Interviewer: The target is bacterial ribosomal-protein-S5p-alanine acetyltransferase: MKLETERMILRPWAETDAADLYEVAKDDRVGPIAGWPPHSCAEESADIIRTVFNLDEVYATELKANGRAVGCIGILIGENSNFDISQREGEIAYWIGVPYQGQGLIPEAVREVMRHAFETLELDALWCGYFENNEQSHRAQAKCGFRHHHTEENKFNQFLNDYRTEHISRITREEWLAQQ

The starting antibody Fv, numbered sequentially along each chain, is: VH: QVQLQESGPGLVKPSETLSLTCTVSGGSITSYNYFWGWIRQPPGKGLEWIGSIDFKGVAFYNPSLKSRVTISVDTSKNQFSLKMNSMTAADTAVYYCARAYLKFSISLVRLSGGYFQYWGQGTLVTVSS VL: QSALTQPPSVSGAPGQRVAISCTGSSANSGPIYSVHWYQQLPRTAPKLLIYGGSLRPSGVPDRFSGSQSGTSASLVITGLQPEDEADYFCQSSANYIFSLVFGTGTKVTVL

Predicted complex (target, then binder):
């Protein structure tokens, strides 16, 4: 399954992407702001591809300009989500490598994934979260029509051994359709 | 409600291969959130993780056992299995199968992972000539 | 496989507080993963007691609590009862998130 935007191809991860993944995920400015530790080696990145990214609706963001996987975006449906949501709902989650941030790539990818989620998958609602102080993600979600729903405070992050506040946003299918 | 049941021989001769199967009932083996693990416990000793596998066949092994262990999954039978080659008396143990909860997000910290909530009752495997 | 180190035994009288430590093998080059705890009564399978460092599954009494800081985790039992006499194991990931490791185990004796 493959989706396409102006500047990106959103496609399933392949094990051959491990080097590209490691190159962006080893940077401690990518994972930790989203709550996960930097990748330690390319073999760890390959194992992440085989497991974490090896489910439906999880895409590598391949940049058309250079043909490289530079980030990740996905729809975590129902029980695959970090949120307590139904099988008719999905969580959009994403990240992108530091050199590619600030160029509108994430909102571009999110809009296409939302279209797919509401039109093809016919989901009832989409959810998205960002940790306190992740203003890039906040702005990306707002640009795509997500509305604040609630805030979860003092959440333990076992991978970085800290506590975080997460702001949770939602958009319903009806709200999305009204904006089209 | 998920139940796991080990099956296989209770006696294995030295140098031969142990083969155990875990049958999962009350739930499906095909969930993305779970790894299916084998853990053993020699009599009077602690727990040793042998390895785990997801339903797509991706397996991870204890480095000290990796050279002689294979874990496999059969989704059509809702089962996963352990083969351990070159058994010795030191491999005499109770062998447990268990389900590990390992929920991942592609970008969020809520990975709750690597803990075994459901265990089989265990099966004693004795290695003797 | 790297071990998580626990004291071999601890003891207490009924009603007392006991604590069990779970310590990583060294100062790791990477972050500390969540520690989980299991109770194993004689001749039974282990039972999950604490997960994610401090969370209790449904049905586990609140006299069991877990905490985690740095390279160390702790299980505390308050109001110790005779049925708490068991082996207790911590478990986490080794230096690699998909490589799991159990602690050396602690026998709790109720005096």
């Amino acid at each position: 399954m493959k989706l396409e935007t102006e500047r990106m191809i959103l496609r399933p991860w392949a094990e051959t992407d491990a080097a590209d993944l490691y190159e962006v995920a080893k940077d401690d400015r990518v994972g930790p702001i989203a709550g996960w530790p930097p990748h330690s080696c390319a073999e760890e990145s390959a194992d992440i591809i085989r497991t974490v990214f090896n489910l439906d609706e999880v895409y590598a963001t391949e940049l058309k300009a250079n043909g490289r996987a530079v980030g990740c975006i996905g729809i975590l449906i129902g029980e695959n989500s970090n949120f307590d949501i139904s099988q008719r709902e999905g969580e959009i989650a994403y990240w992108i490598g530091v050199p590619y941030q600030g160029q509108g790539l994430i909102p571009e990818a999110v809009r296409e994934v939302m279209r797919h989620a509401f039109e093809t998958l016919e989901l009832d609602a989409l959810w998205c979260g960002y940790f306190e102080n992740n203003e890039q993600s906040h702005r990306a979600q707002a640009k795509c029509g997500f509305r604040h729903h609630h805030t979860e405070e003092n959440k333990f992050n076992q991978f970085l051994n800290d506590y975080r506040t997460e702001h949770i946003s939602r958009i319903t299918r009806e709200e999305w359709l009204a904006q089209q | 409600q998920v139940q796991l049941q080990e099956s296989g021989p209770g006696l294995v001769k030295p140098s031969e291969t142990l083969s155990l199967t875990c049958t999962v009932s009350g739930g499906s083996i095909t969930s993305y959130n779970y790894f299916w693990g084998w853990i053993r416990q020699p009599p009077g000793k602690g727990l040793e993780w042998i390895g785990s596998i997801d339903f797509k066949g991706v397996a991870f092994y204890n480095p000290s056992l990796k050279s002689r262990v294979t874990i496999s999954v059969d989704t059509s039978k809702n089962q996963f299995s352990l083969k351990m080659n070159s058994m010795t008396a030191a491999d005499t143990a109770v062998y447990y199968c268990a389900r590990a909860y390992l929920k991942f997000s592609i970008s969020l910290v809520r990975l709750s992972g690597g803990y075994f909530q459901y265990w089989g009752q265990g099966t004693l495997v004795t290695v003797s000539s | 496989q790297s071990a998580l180190t626990q004291p071999p035994s601890v003891s207490g009288a009924p009603g007392q507080r006991v604590a069990i430590s779970c310590t990583g093998s060294s100062a790791n080059s990477g972050p500390i993963y969540s520690v989980h705890w299991y109770q194993q009564l004689p001749r039974t399978a282990p039972k999950l007691l604490i997960y994610g460092g401090s969370l209790r599954p449904s049905g586990v009494p609140d006299r069991f609590s877990g905490s985690q800081s740095g390279t160390s985790a702790s299980l505390v039992i308050t109001g110790l009862q005779p049925e708490d006499e068991a082996d207790y194991f911590c478990q986490s990931s080794a230096n690699y998130i998909f490589s799991l490791v159990f602690g050396t185990g602690t026998k709790v004796t109720v005096l």

Designer: All structures and binding changes here are computed, not measured.

Interviewer: What happens to affinity when heavy-chain N33D and S105Q are introduced?

Designer: Predicted affinity falls. Ser105, in CDR-H3, hydrogen-bonds to target Asn82, while Asn33, in CDR-H1, grazes target Glu79. Aspartate might repel that glutamate, or glutamine might be too long, but the mutant's pose is too uncertain to tell. The baseline stays.

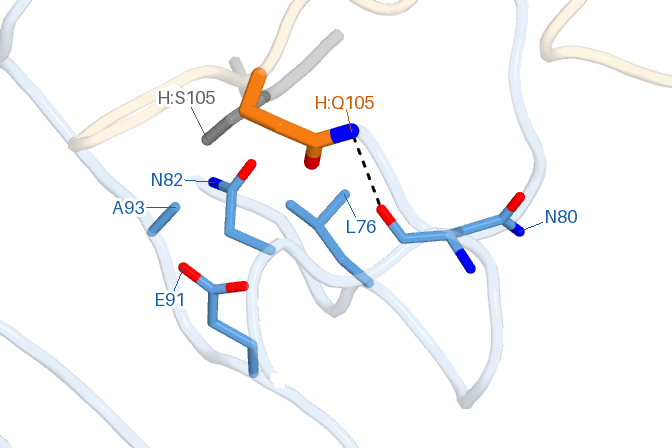
Heavy-chain S105Q near target Asn80 and Asn82, with the old side chain gray, the new one orange and target residues blue. Throughout, dashed lines are the polar contacts of just the one model drawn; the description keeps to bonds found in a majority of the models.

Interviewer: Do heavy-chain F60A and F104L make a weaker binder?

Designer: Yes, far weaker in the prediction. Phe60, in CDR-H2, rests against Asp47 and Thr51 on a target helix, and Phe104 meets that helix's Val52. Losing both rings plausibly removes useful hydrophobic surface, though no reliable pose emerges to show it. Neither mutation is kept.

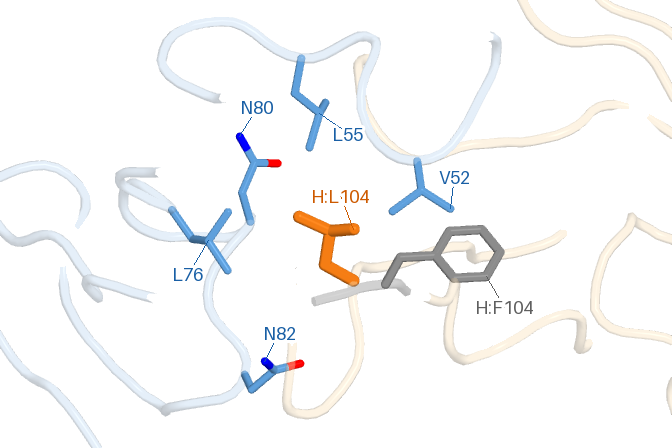
Heavy-chain F104L near target Val52 and Leu55.

Interviewer: Does heavy-chain F104W with light-chain F98Y outperform the baseline?

Designer: No, it is predicted to underperform, so both are dropped. Trp104 still meets target Val52. Tyr98, in CDR-L3, hydrogen-bonds to target Thr51 but gives up phenylalanine's contacts with Asp47 and Ile48. Heavy-chain Lys103 also loses its bond to target Ser81's backbone. The new bond may not repay those losses.

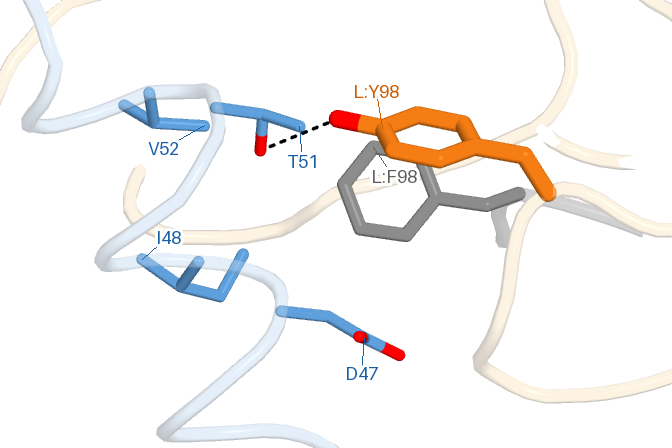
Light-chain F98Y near target Asp47, Ile48 and Thr51.

Interviewer: Are heavy-chain Y32H and L108S likely to hurt the interaction?

Designer: No, they are expected to help, and become the baseline. His32 keeps tyrosine's contact with target Leu55 but loses Asn80. Leu108 only brushes the target, including polar Glu91 and Glu166, so small, polar serine may suit it better. The contacts show no clear gain, however, and heavy-chain Ile106 loses a backbone hydrogen bond to target Trp95.

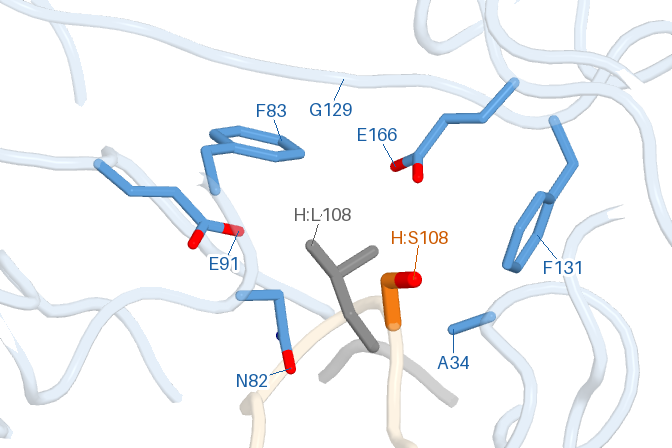
Heavy-chain L108S near target Asn82, Glu91 and Phe131.

Interviewer: What would you anticipate from light-chain S34Y and Y96H?

Designer: A decline in predicted binding. Tyr34, in CDR-L1, preserves serine's bond to target Gln158's backbone and adds contact with Phe156. His96 retains tyrosine's contacts with target Glu44 and Asp47. Light-chain Gln68 leaves target Asn161, but the contacts hardly explain the result. The baseline stands.

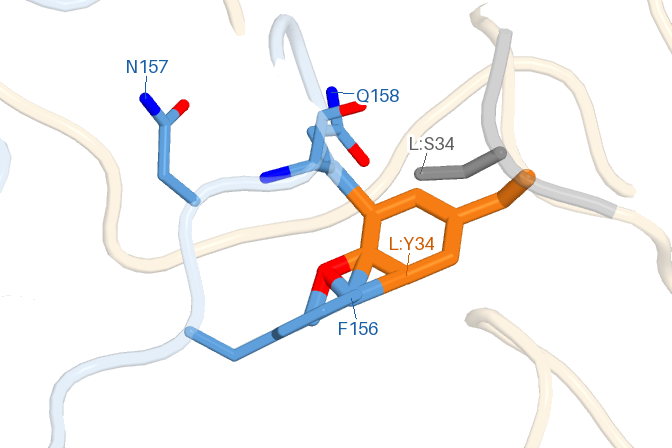
Light-chain S34Y near target Phe156 and Gln158.

Interviewer: Is the mutant with heavy-chain R110Q and F116V tighter or looser than the baseline?

Designer: Tighter, as modelled, and both carry forward. Arg110 barely reaches the target in this baseline, whereas Gln110 settles against target Pro37 and Phe159. A shorter, neutral side chain may fit there more easily. Position 116 makes no lasting contact either way, but the pose shifts, so either mutation could be responsible.

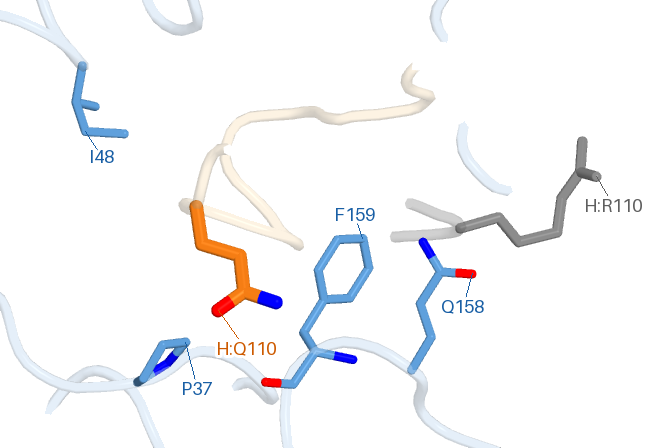
Heavy-chain R110Q near target Pro37 and Phe159, with the old binder laid onto the new pose.

Interviewer: How does affinity respond to heavy-chain F60L and S112N?

Designer: It falls sharply in the prediction, and both are discarded. Leu60 keeps target Asp47 but loses Thr51, while position 112 only skims target Phe159 as serine or asparagine. I suspect leucine covers the helix less well than the flat ring.

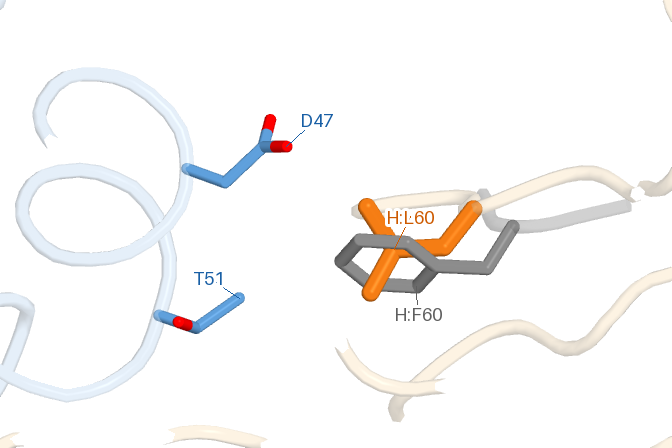
Heavy-chain F60L near target Asp47 and Thr51.

Interviewer: Is binding weaker with heavy-chain K103L and light-chain Y96I?

Designer: Yes, the computed binding is much weaker. Lys103 donates a hydrogen bond to target Ser81's backbone, which leucine's side chain cannot do. Ile96 loses tyrosine's contacts with target Ser40 and Glu44, and only grazes Asp47. Both mutations put hydrocarbon where polar groups seem useful, and neither stays.

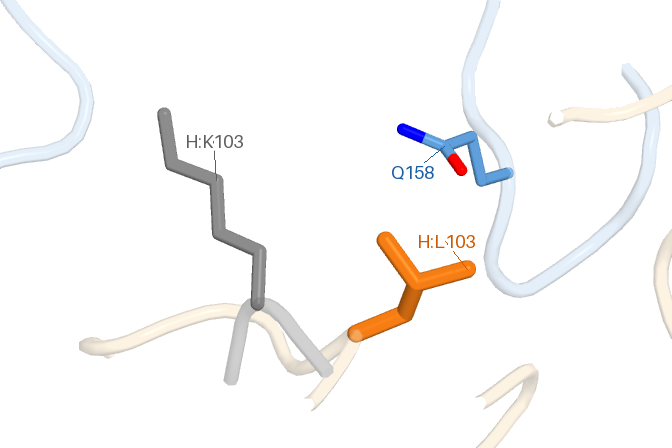
Heavy-chain K103L near target Gln158, with the old binder laid onto the new pose.

Interviewer: Do heavy-chain F60K and Q110L beat the baseline?

Designer: No, they are predicted to trail it badly, so it stays. Lys60 forms a salt bridge with target Asp47 but abandons Thr51. Leu110 keeps target Phe159 but loses Pro37, and the pose shifts. The charge pairing apparently cannot offset the combined losses.

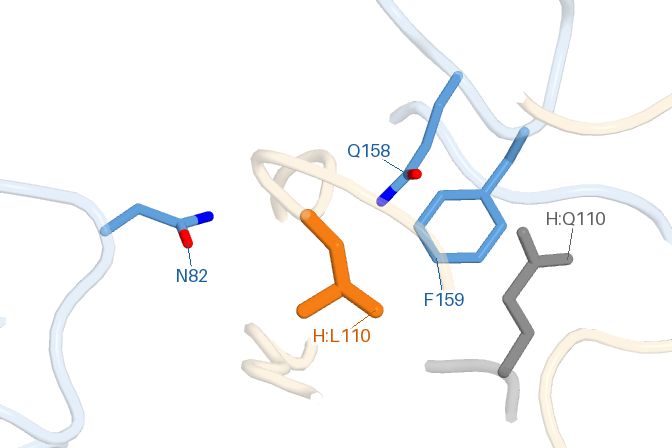
Heavy-chain Q110L near target Gln158 and Phe159, with the old binder laid onto the new pose.

Interviewer: Would heavy-chain D54N and S107A harm the interaction?

Designer: No, they should help, according to the prediction, and form the new baseline. Position 54 still brushes target Thr51, and 107 still lies loosely near target Trp36 and Ala93. Elsewhere, heavy-chain Leu111 gains contact with target Thr51 and Val52. Shedding a charge and a hydroxyl with no firm partners may ease burial, though the mutated sites' contacts don't change.

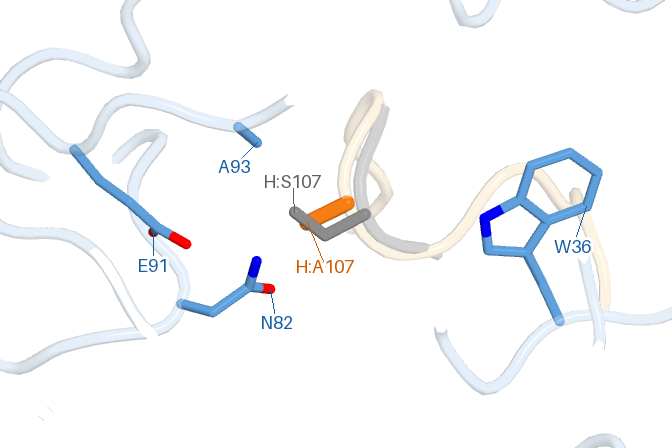
Heavy-chain S107A near target Trp36 and Ala93.

Interviewer: What do you expect from heavy-chain G114L with light-chain I32R and S34F?

Designer: A predicted improvement, and all three are kept. Phe34 trades serine's hydrogen bonds with target Gln158 for contact with Asn161. Light-chain 32 goes from grazing that loop to grazing target Pro37, and position 114 still has no steady contact. The pose shifts, and heavy-chain His32 gains a bond to target Val52's backbone. Since Tyr34 appears in a mutant predicted to be weaker, a ring there cannot simply take the credit.

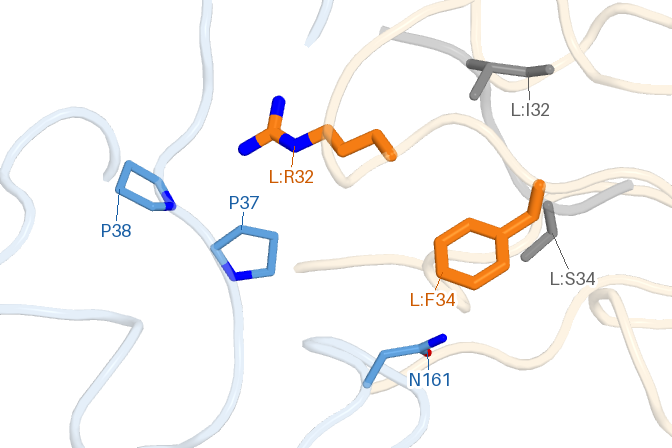
Light-chain S34F and I32R near target Pro37 and Asn161, with the old binder laid onto the new pose.

Interviewer: Do heavy-chain F60Y and V109I tighten or loosen binding?

Designer: They loosen it greatly in the model, and are rejected. Tyr60 keeps target Thr51 and adds a hydrogen bond to Asp47, while Ile109 presses against target Ile48, which valine only brushes. Those apparent gains don't explain the drop. Every replacement of Phe60 fares badly, though always alongside another mutation.

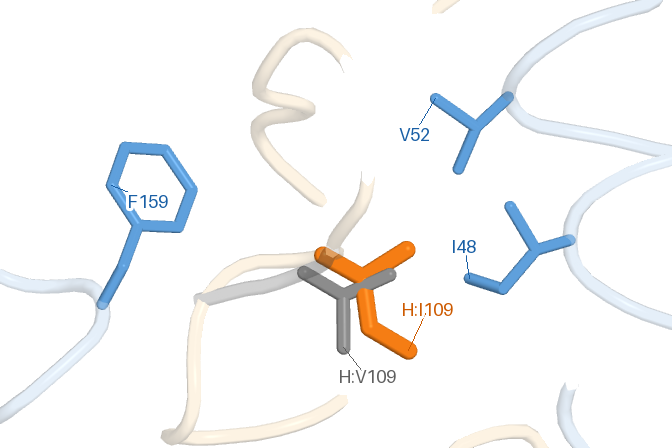
Heavy-chain V109I near target Ile48, Val52 and Phe159.

Interviewer: What do heavy-chain S31M and L111P do to affinity?

Designer: Predicted affinity falls, so the baseline holds. Position 31 scarcely meets target Glu79 either way. Leu111 shares a backbone hydrogen bond with target Gln158 and lies along Phe159, Leu160 and Asn161. Proline, rigid and lacking a backbone NH, retains only Phe159. Heavy-chain Lys103 and Ile106 also lose bonds to the target's backbone, suggesting a wider disturbance of CDR-H3.

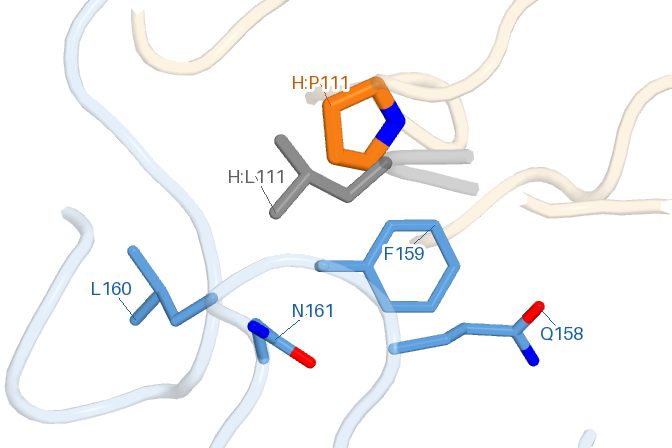
Heavy-chain L111P near target Gln158, Phe159, Leu160 and Asn161.

Interviewer: Do heavy-chain V58I and A107V weaken binding?

Designer: Yes, severely, by the prediction, and neither is kept. Ile58 touches target Arg50 just as valine does. Val107 adds contacts with target Cys72, Ala93 and Tyr94, and its backbone bond moves from His39 to Trp36. Meanwhile, heavy-chain His32 and Lys103 lose their bonds to the target's backbone. The branched side chain may wedge the loop out of place.

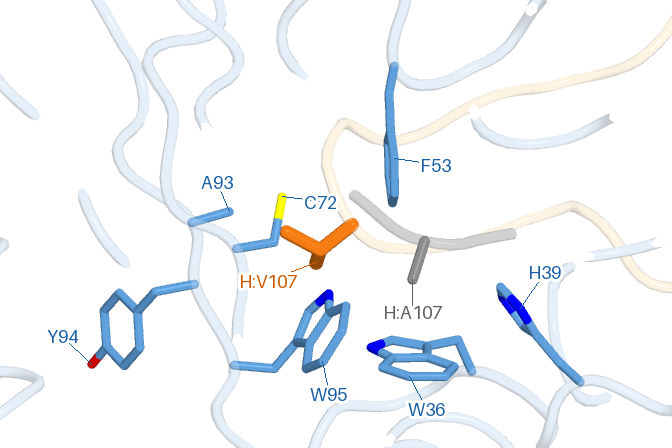
Heavy-chain A107V near target Trp36, His39, Tyr94 and Trp95.

Interviewer: Which design comes out best?

Designer: The one carrying heavy-chain Y32H, D54N, S107A, L108S, R110Q, G114L and F116V with light-chain I32R and S34F. It has a confidently modelled interface and is predicted to bind far better than the start: VH: QVQLQESGPGLVKPSETLSLTCTVSGGSITSHNYFWGWIRQPPGKGLEWIGSINFKGVAFYNPSLKSRVTISVDTSKNQFSLKMNSMTAADTAVYYCARAYLKFSIASVQLSGLYVQYWGQGTLVTVSS VL: QSALTQPPSVSGAPGQRVAISCTGSSANSGPRYFVHWYQQLPRTAPKLLIYGGSLRPSGVPDRFSGSQSGTSASLVITGLQPEDEADYFCQSSANYIFSLVFGTGTKVTVL

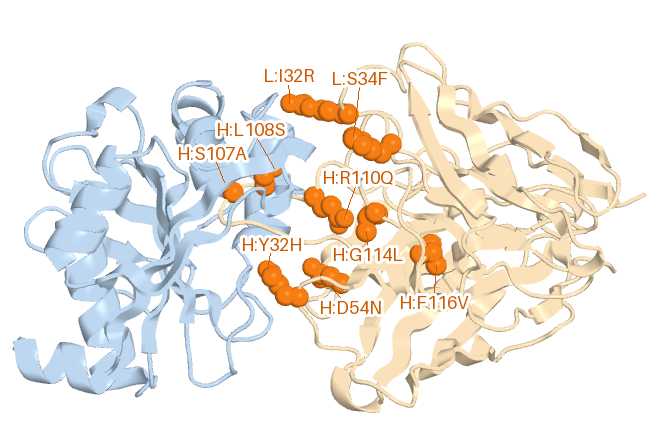
The final complex, with the target pale blue, the binder pale orange and side chains differing from the start as orange spheres.

Interviewer: What does this target want from a binder?

Designer: The predictions favor an interface centered on heavy-chain CDR-H3. Hydrophobic Ile106 meets target Cys72, Ala93 and Trp95, with small residues at 107 and 108 beside target Trp36. Lys103 donates hydrogen bonds to the backbone of target Glu79 and Ser81, while neutral Gln110 and hydrophobic Leu111 hold the target's Gln158 loop.

Along the target helix bearing Thr51, they favor phenylalanine at heavy-chain 35, 60 and 104 and light-chain 98, with heavy-chain His32 nearby. They disfavor replacing Phe60, removing Lys103's amine, branching at 107 and proline at 111. Because mutations always come in groups, these preferences remain inferences, and extra contacts alone don't guarantee better predicted binding.